A binder for this site on bacterial carboxymethylenebutenolidase had to solve two chemical problems at once. It had to cover a helix on which large aromatic side chains lie among charged ones, and to complement a neighbouring strand whose backbone offers hydrogen bonds.

The target sequence was: MVSFHGLLHSPENVSVVKPIRTKILALHGYEDPMVPVSQVTAFENEMTNAHADWQVHVYGNTKHAFTNPQANDPNLGTVYNNVADKRSWVTMKSFFEEIFKT

The starting binder, a nanobody, was: EVQLVESGGGLVQAGGFLRLSCELRGSTSGLTIDAWFRQAPGKEREFVAGMFSNGDKLEFVKGRFTISRDNAKSTVYLQMSSLKPEDTAIYFCARVDIDLPGGFLKLKFYWGRGTQVTVSS

Computed backbone of the complex, before any changes:
Amino acid sequence: MVSFHGLLHSPENVSVVKPIRTKILALHGYEDPMVPVSQVTAFENEMTNAHADWQVHVYGNTKHAFTNPQANDPNLGTVYNNVADKRSWVTMKSFFEEIFKT
Amino acid sequence: EVQLVESGGGLVQAGGFLRLSCELRGSTSGLTIDAWFRQAPGKEREFVAGMFSNGDKLEFVKGRFTISRDNAKSTVYLQMSSLKPEDTAIYFCARVDIDLPGGFLKLKFYWGRGTQVTVSS
Repeated sequence: MVSFHGLLHSPENVSVVKPIRTKILALHGYEDPMVPVSQVTAFENEMTNAHADWQVHVYGNTKHAFTNPQANDPNLGTVYNNVADKRSWVTMKSFFEEIFKT
Repeated sequence: EVQLVESGGGLVQAGGFLRLSCELRGSTSGLTIDAWFRQAPGKEREFVAGMFSNGDKLEFVKGRFTISRDNAKSTVYLQMSSLKPEDTAIYFCARVDIDLPGGFLKLKFYWGRGTQVTVSS
């Protein structure tokens, strides 16, 4: 099911008791300095408690903004990763095929 | 703010051709999808075709409808061929901004006003 009113939000913006009705995909760089492992776990727990249809894919040797070819700031940890970009692209395209079909 | 303006709709005979245009004004950064949806009377809006900012395509009306983009003109096209009466609908252009803060996929949709396509038998 695709909801045009149910944009994906950060976990902090979901403060209601109602279940999340939209599909959620997270593409996570394991070494992303802006997203600690505990934050990923907290997100997964929140989505499970909200009965969301969620999935998290984690890419090794991969930092923040890894799908953006213009990301080139190693000091901030925003670095393009060609391998992770290609791998995550297949997943992302399949996700959109699923949500647009409904 | 992103603004989308469709054009090129009209009345056409079955078997005919149309090319729809969508001018996209305003900018967003990052990964986007420029897409066409359609809505026939009494039905839900459905995806027709889309193009990611990297040029990859999703085309659901195989063999008949083709999406293309002219980046210099900030314009996305839907080339429609072998049109059938069941293709009659309002066709909407959309931009989908894909925001990945911390790797979480967030979608924001921007919609055009739509352009009517009517295919007569």

Both chains are numbered sequentially, without an antibody numbering scheme. All structures and outcomes were predictions about the interface, untested by experiment. At the outset, the binder's CDR1, CDR2 and framework lay along the target helix from W89 to K101, while CDR3 reached from that helix to target strand residues L25 and L27. Each mutant was compared with the parent sequence, the best design up to that point, and its substitutions were kept only if it improved on that parent.

In L31D/G102A, the CDR1 leucine had rested on target W89 and M92, and the CDR3 glycine had grazed target V35 and H64. The pair was predicted to be neutral. D31 still met W89 but not M92, and A102 only brushed H64. The binder moved, losing its D56 hydrogen bond to target W89, while its I98 reached M92, perhaps in compensation.

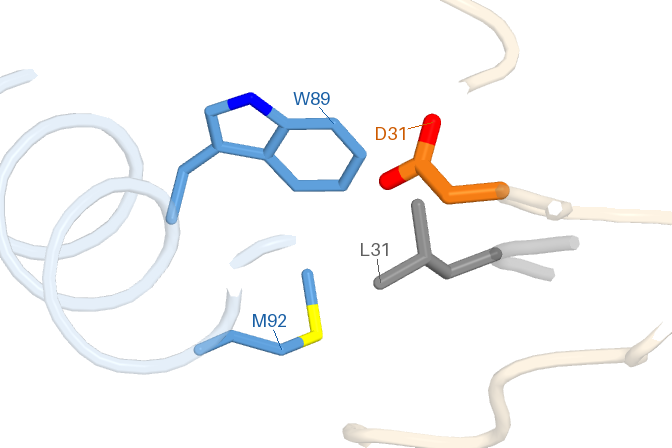
L31D is shown beside target W89 and M92, with the old side chain gray, the new one orange and target residues blue. The close-ups each come from a single predicted structure, whose polar contacts are dashed; some don't hold up in repeat predictions, and the text doesn't count them.

F52V/N54D altered CDR2, where F52 lay against target W89, K93 and F96, and N54 against W89. Computed binding went down, and the mutant could not be placed reliably. Valine probably could not span the surface that the ring had covered, although the new charge may also have contributed.

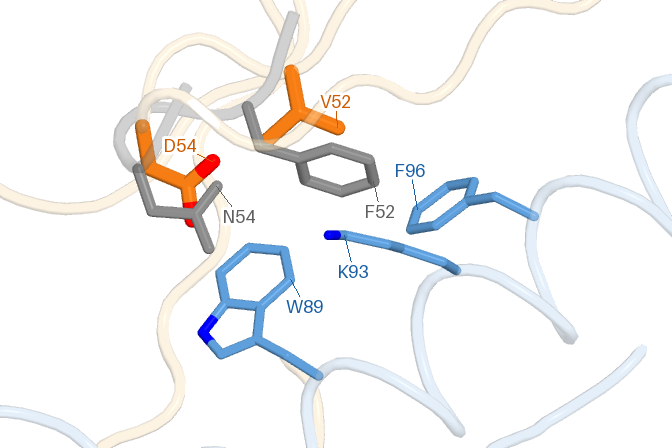
F52V and N54D are shown with target W89, K93 and F96.

D56A/L58P replaced two more CDR2 residues, an aspartate hydrogen-bonded to target W89 and a leucine touching target K93 and E97. It was predicted to be deleterious and gave no trustworthy complex. Alanine cannot make the side-chain hydrogen bond and proline constrains the backbone, so either could have been responsible.

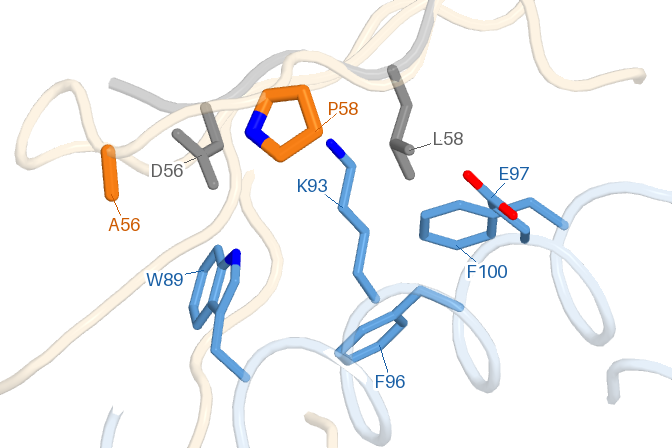
D56A and L58P, overlaid on the parent's pose, are shown near target W89, K93 and E97.

L58G alone removed the side chain that met target K93 and E97. Computed binding fell, leaving the binding mode uncertain. The leucine probably supplied useful packing, since even lysine and glutamate have hydrocarbon stems to cover, and glycine may also have loosened the loop.

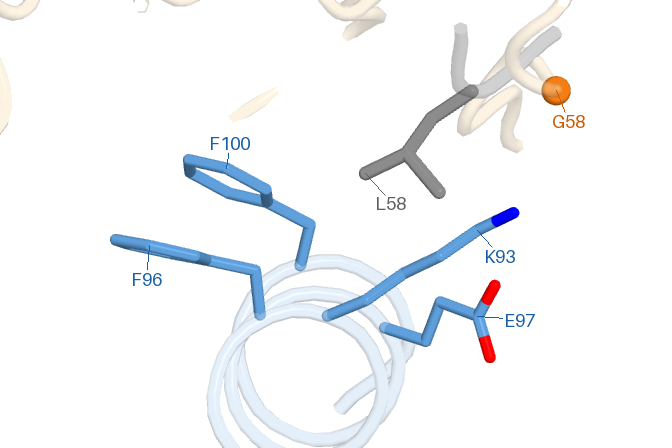
L58G is shown with target K93, F96, E97 and F100.

In I33K/G103D, the CDR1 isoleucine had contacted target F96 and F100, and the CDR3 glycine had shared a backbone hydrogen bond with target L27. The mutant was predicted to be deleterious, with no dependable structure. Both substitutions brought charge to nonpolar surroundings, where shedding water was likely costly.

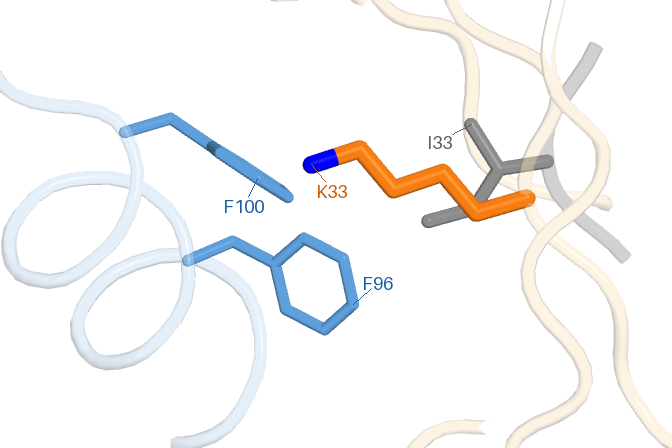
I33K is shown beside target F96 and F100.

G102R/F104I changed the CDR3 residues on either side of G103. The glycine had skimmed target V35 and H64, and the phenylalanine had lain on target A26 and F43. Computed binding went up, and this became the parent sequence. In a readjusted complex, R102 rested against V35, while I104 kept F43 and exchanged A26 for target F4. Either might have improved the loop's fit.

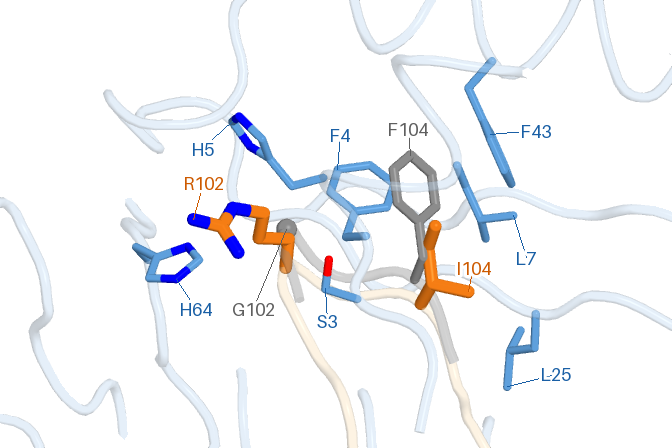
G102R and F104I are shown among target residues including F4, L25, F43 and H64.

D99S/R102G removed that arginine from target V35 and replaced a CDR3 aspartate that had no consistent partner. The result was predicted to be neutral, so the parent kept R102. The binder moved again, leaving G102 only glancing contact with target L7 and L8. This hinted that F104I had supplied much of the preceding gain, although D99S clouded the comparison.

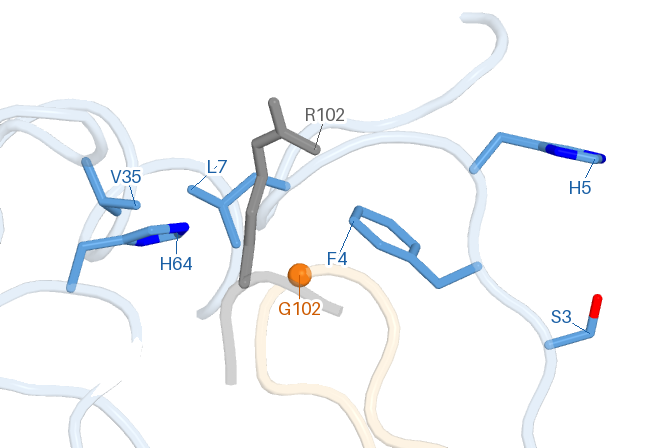
R102G is shown near target L7, V35 and H64.

T32Y/F109Y put tyrosines at a CDR1 position without regular target contact and at a CDR3 position touching target F100. It was predicted to be beneficial, and both were retained. Y32 found no lasting partner and Y109 scarcely reached F100. As the binder resettled, its framework F60 gained target E97, but its L31 lost target M92 and its D56 lost the hydrogen bond to target W89. These contacts did not explain the improvement.

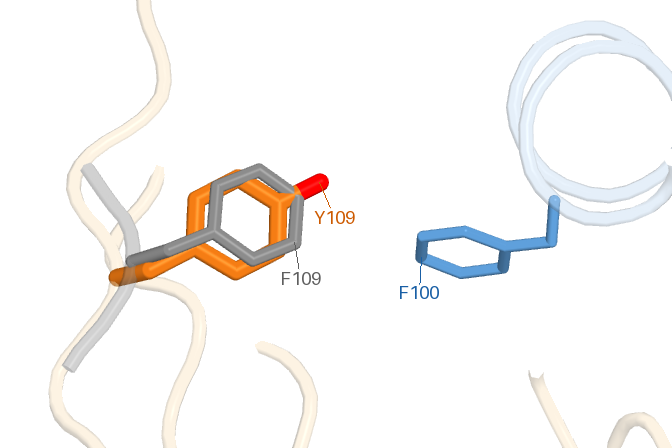
F109Y is shown beside target F100.

In L58I/V96I, the leucine by then touched target K93, F96 and E97, whereas the CDR3 valine made no stable contact. Computed binding rose, giving a new parent. I58 traded target F96 for F100, which binder I96 also reached. Binder D56 regained its bond to target W89 and formed a salt bridge with K93, although binder R102 lost a hydrogen bond to target Q39. Fuller burial of F100 was a plausible reason for the gain.

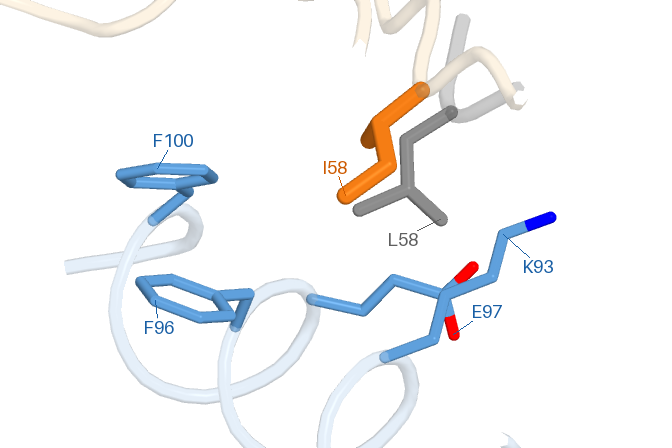
L58I is shown with target K93, F96, E97 and F100.

L107T placed a smaller, more polar residue where CDR3 met target F96. It was predicted to be beneficial and was carried forward. Threonine preserved the contact, while the salt bridge from binder D56 to target K93 disappeared. The gain belonged to this one substitution, but the contacts offered no clear cause.

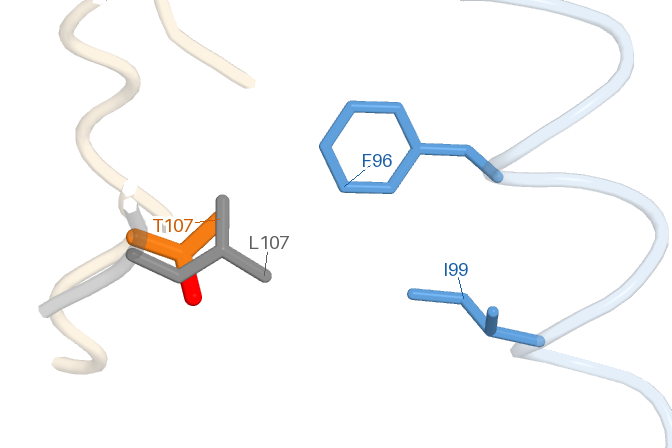
L107T is shown with target F96 and I99.

G103V/L105V altered the CDR3 residues whose backbones bonded to target L27 and L25, respectively. The leucine side chain also lay among target L25, M92, F95 and F96. Computed binding went down. Both hydrogen bonds survived and V103 touched target L8, but V105 lost M92 and F95 while gaining L27, and binder L100 left L27. The shorter residue at 105 may have bridged strand and helix less well.

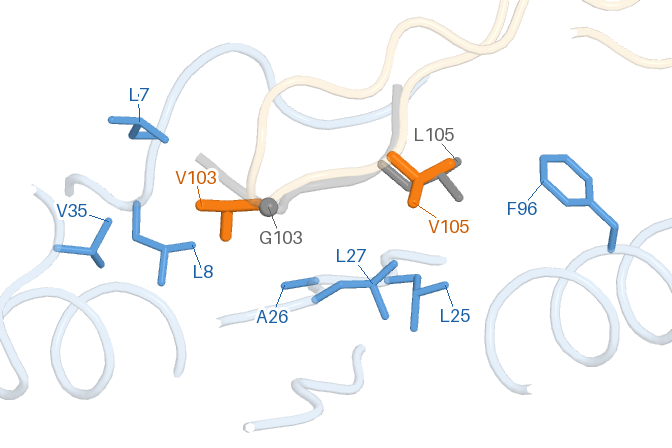
G103V and L105V are shown near target L8, L25, L27 and F96.

G103V by itself changed only the glycine paired with target L27. It too was predicted to be deleterious. The backbone bond persisted, but binder L100 again lost L27, and binder R102 lost a hydrogen bond to the backbone of target M34. A branched side chain here apparently displaced its neighbours in the loop.

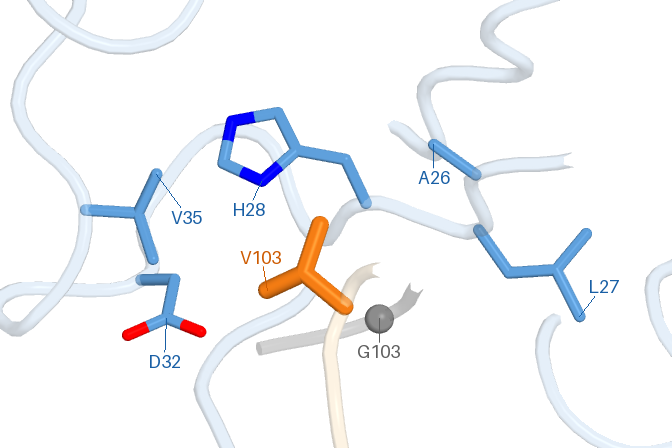
G103V is shown near target A26, L27 and V35.

F52V/I98P replaced the ring lying across target W89, K93 and F96, along with a CDR3 isoleucine that also met F96. Computed binding dropped sharply, and no reliable arrangement emerged. Both mutants containing V52 had now fared poorly, consistent with a need for a large side chain, but neither isolated it, and proline could have distorted CDR3.

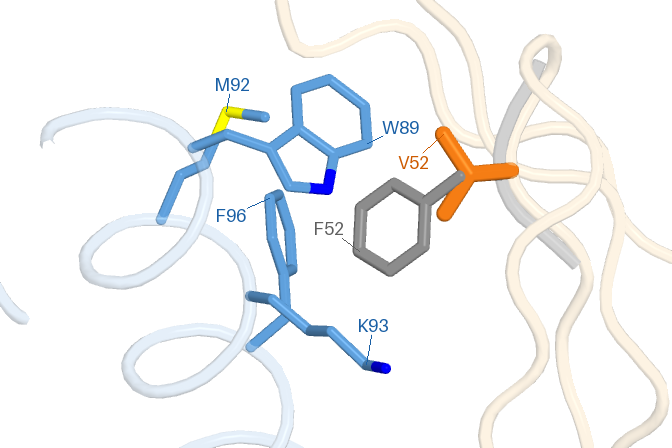
F52V, overlaid on the parent's pose, is shown with target W89, M92, K93 and F96.

F52W/D56E enlarged the same ring and lengthened the acid bonded to target W89. It was predicted to be neutral and was not adopted. W52 added target M92, and E56 kept the hydrogen bond while forming a salt bridge with target K93. However, binder N54 lost W89 and binder I58 lost K93, so gains and losses may have cancelled.

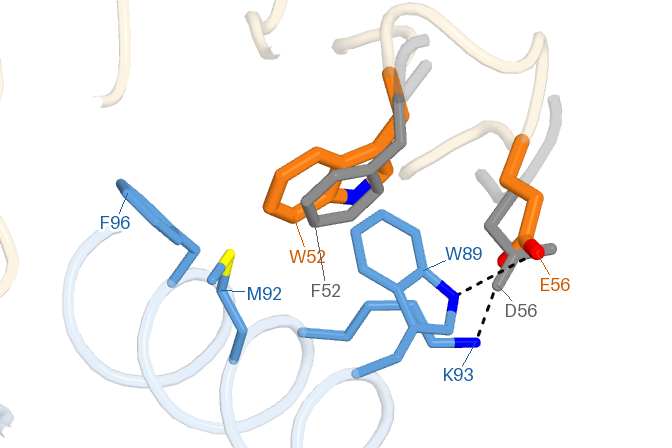
F52W and D56E are shown with target W89, M92, K93 and F96.

In L100V/I104T, the two CDR3 residues had rested on target L27 and F43, respectively. Computed binding declined. Neither replacement kept a consistent contact, suggesting that this part of the loop needed nonpolar side chains of sufficient reach.

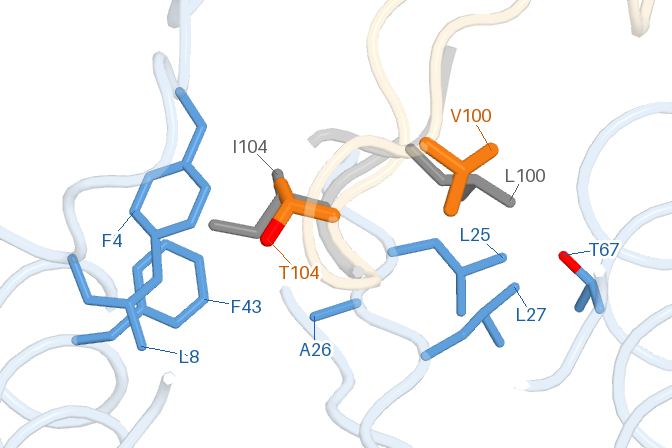
L100V and I104T are shown among target residues including F4, L27 and F43.

G30R/L31M/I58L changed a CDR1 glycine with no regular partner, the adjacent leucine on target W89 and M92, and the isoleucine on target K93, E97 and F100. It was predicted to be beneficial and became the parent sequence. R30 hydrogen-bonded to both the backbone and side chain of target T67 and lay against target N68. M31 kept only W89, L58 retained the isoleucine's partners, and binder D56 exchanged its W89 bond for contact with K93. The arginine's hold on a target loop was the likeliest benefit, though it was not tested alone.

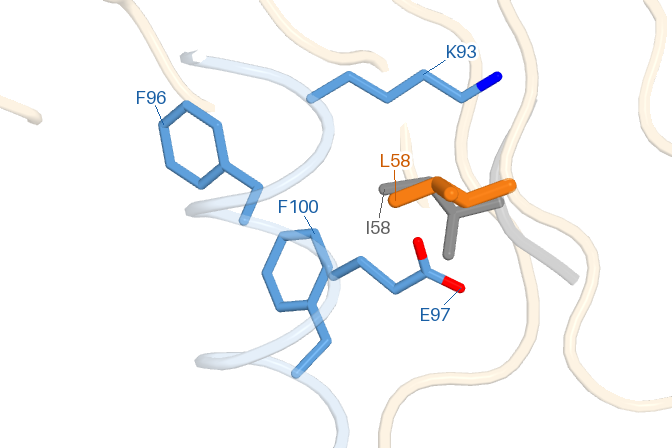
I58L is shown with target K93, F96, E97 and F100.

F52W/R102E enlarged the ring on target W89, K93 and F96, and reversed the charge of a residue that touched target V35 and bonded to Q39. Computed binding went down steeply. W52 again added target M92, E102 left both partners for target L7, and binder L58 lost target K93 and F100. Because W52 and G102 had each been tolerated in other combinations, suspicion fell on the negative charge, although tryptophan might have fitted this parent less well.

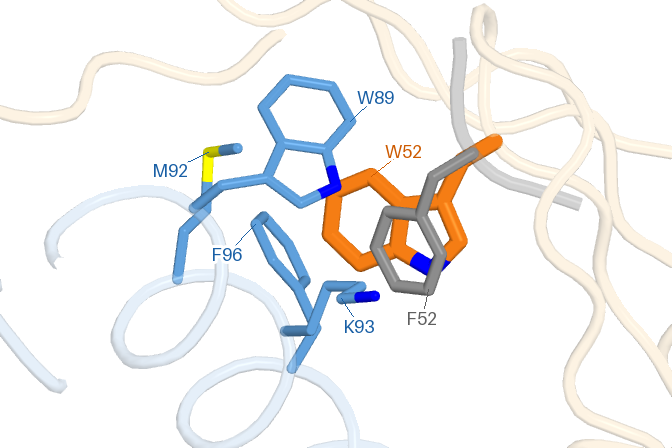
F52W is shown with target W89, M92, K93 and F96.

In S53V/D56V/I96F, the CDR2 serine had brushed target W89, the aspartate had met target K93, and the isoleucine had touched target F100. The mutant was predicted to be strongly deleterious, and its placement was too uncertain to interpret. Losing the acid beside K93 or crowding F100 could each have contributed.

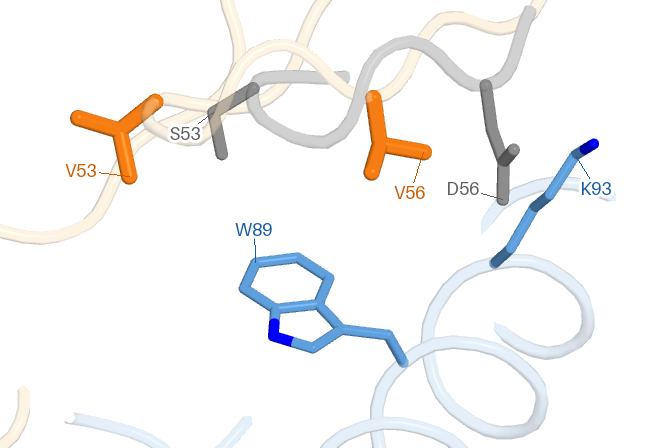
S53V and D56V are shown with target W89 and K93.

S53V/L58T changed the same serine at the edge of target W89, together with the leucine spanning target K93, E97 and F100. Computed binding fell greatly. V53 settled against W89 and T58 hydrogen-bonded to E97, but T58 reached neither K93 nor F100, and binder F60 lost E97. As with L58G, lost nonpolar coverage was a likely cause, although V53 appeared in two severely impaired mutants and could not be excluded.

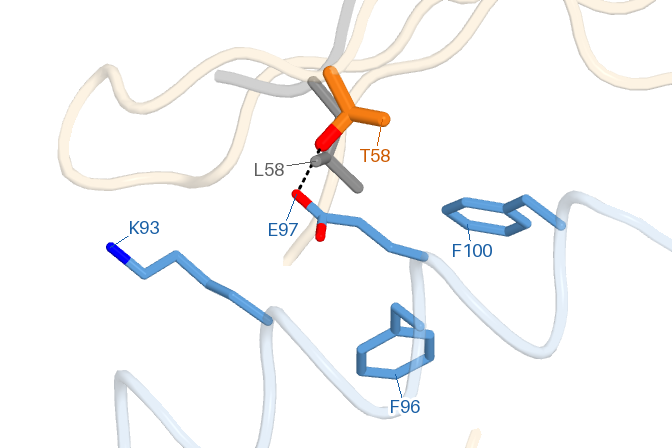
L58T is shown with target K93, F96, E97 and F100.

The best design overall therefore carried G30R/L31M/T32Y/V96I/G102R/F104I/L107T/F109Y, with position 58 restored to leucine. Its interface was modelled with confidence and was predicted to be far better than that of the starting binder.

Its sequence was: EVQLVESGGGLVQAGGFLRLSCELRGSTSRMYIDAWFRQAPGKEREFVAGMFSNGDKLEFVKGRFTISRDNAKSTVYLQMSSLKPEDTAIYFCARIDIDLPRGILKTKYYWGRGTQVTVSS

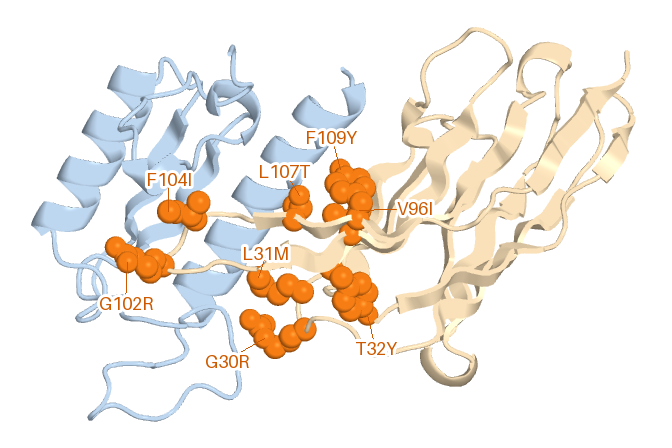
The final complex is shown with the target pale blue, the binder pale orange and side chains that differ from the start as orange spheres.

Against this target, the predictions favored a broad nonpolar surface over the helix. An aromatic residue at binder position 52 covered target W89, K93 and F96, and leucine or isoleucine at 58 spanned target K93, E97 and F100. Binder I33, F37, F47, F60 and I96 surrounded target F100, and binder I98 and T107 met target F96, with threonine preferred to leucine at 107. Along the strand, the favored binder paired its backbone through G103 and L105, supported by aliphatic side chains at 100 and 104. Arginines at 30 and 102 supplied peripheral hydrogen bonds, although neither was shown to be essential.

The clearest things to avoid in the binder were glycine at 58 and valine at 103. Combined substitutions also argued against smaller residues at 52, 100, 104 and 105, threonine at 58, valine at 53, proline at 58 or 98, charge at 33 or 103, and an acid at 102. An added hydrogen bond or salt bridge did not by itself ensure better computed binding.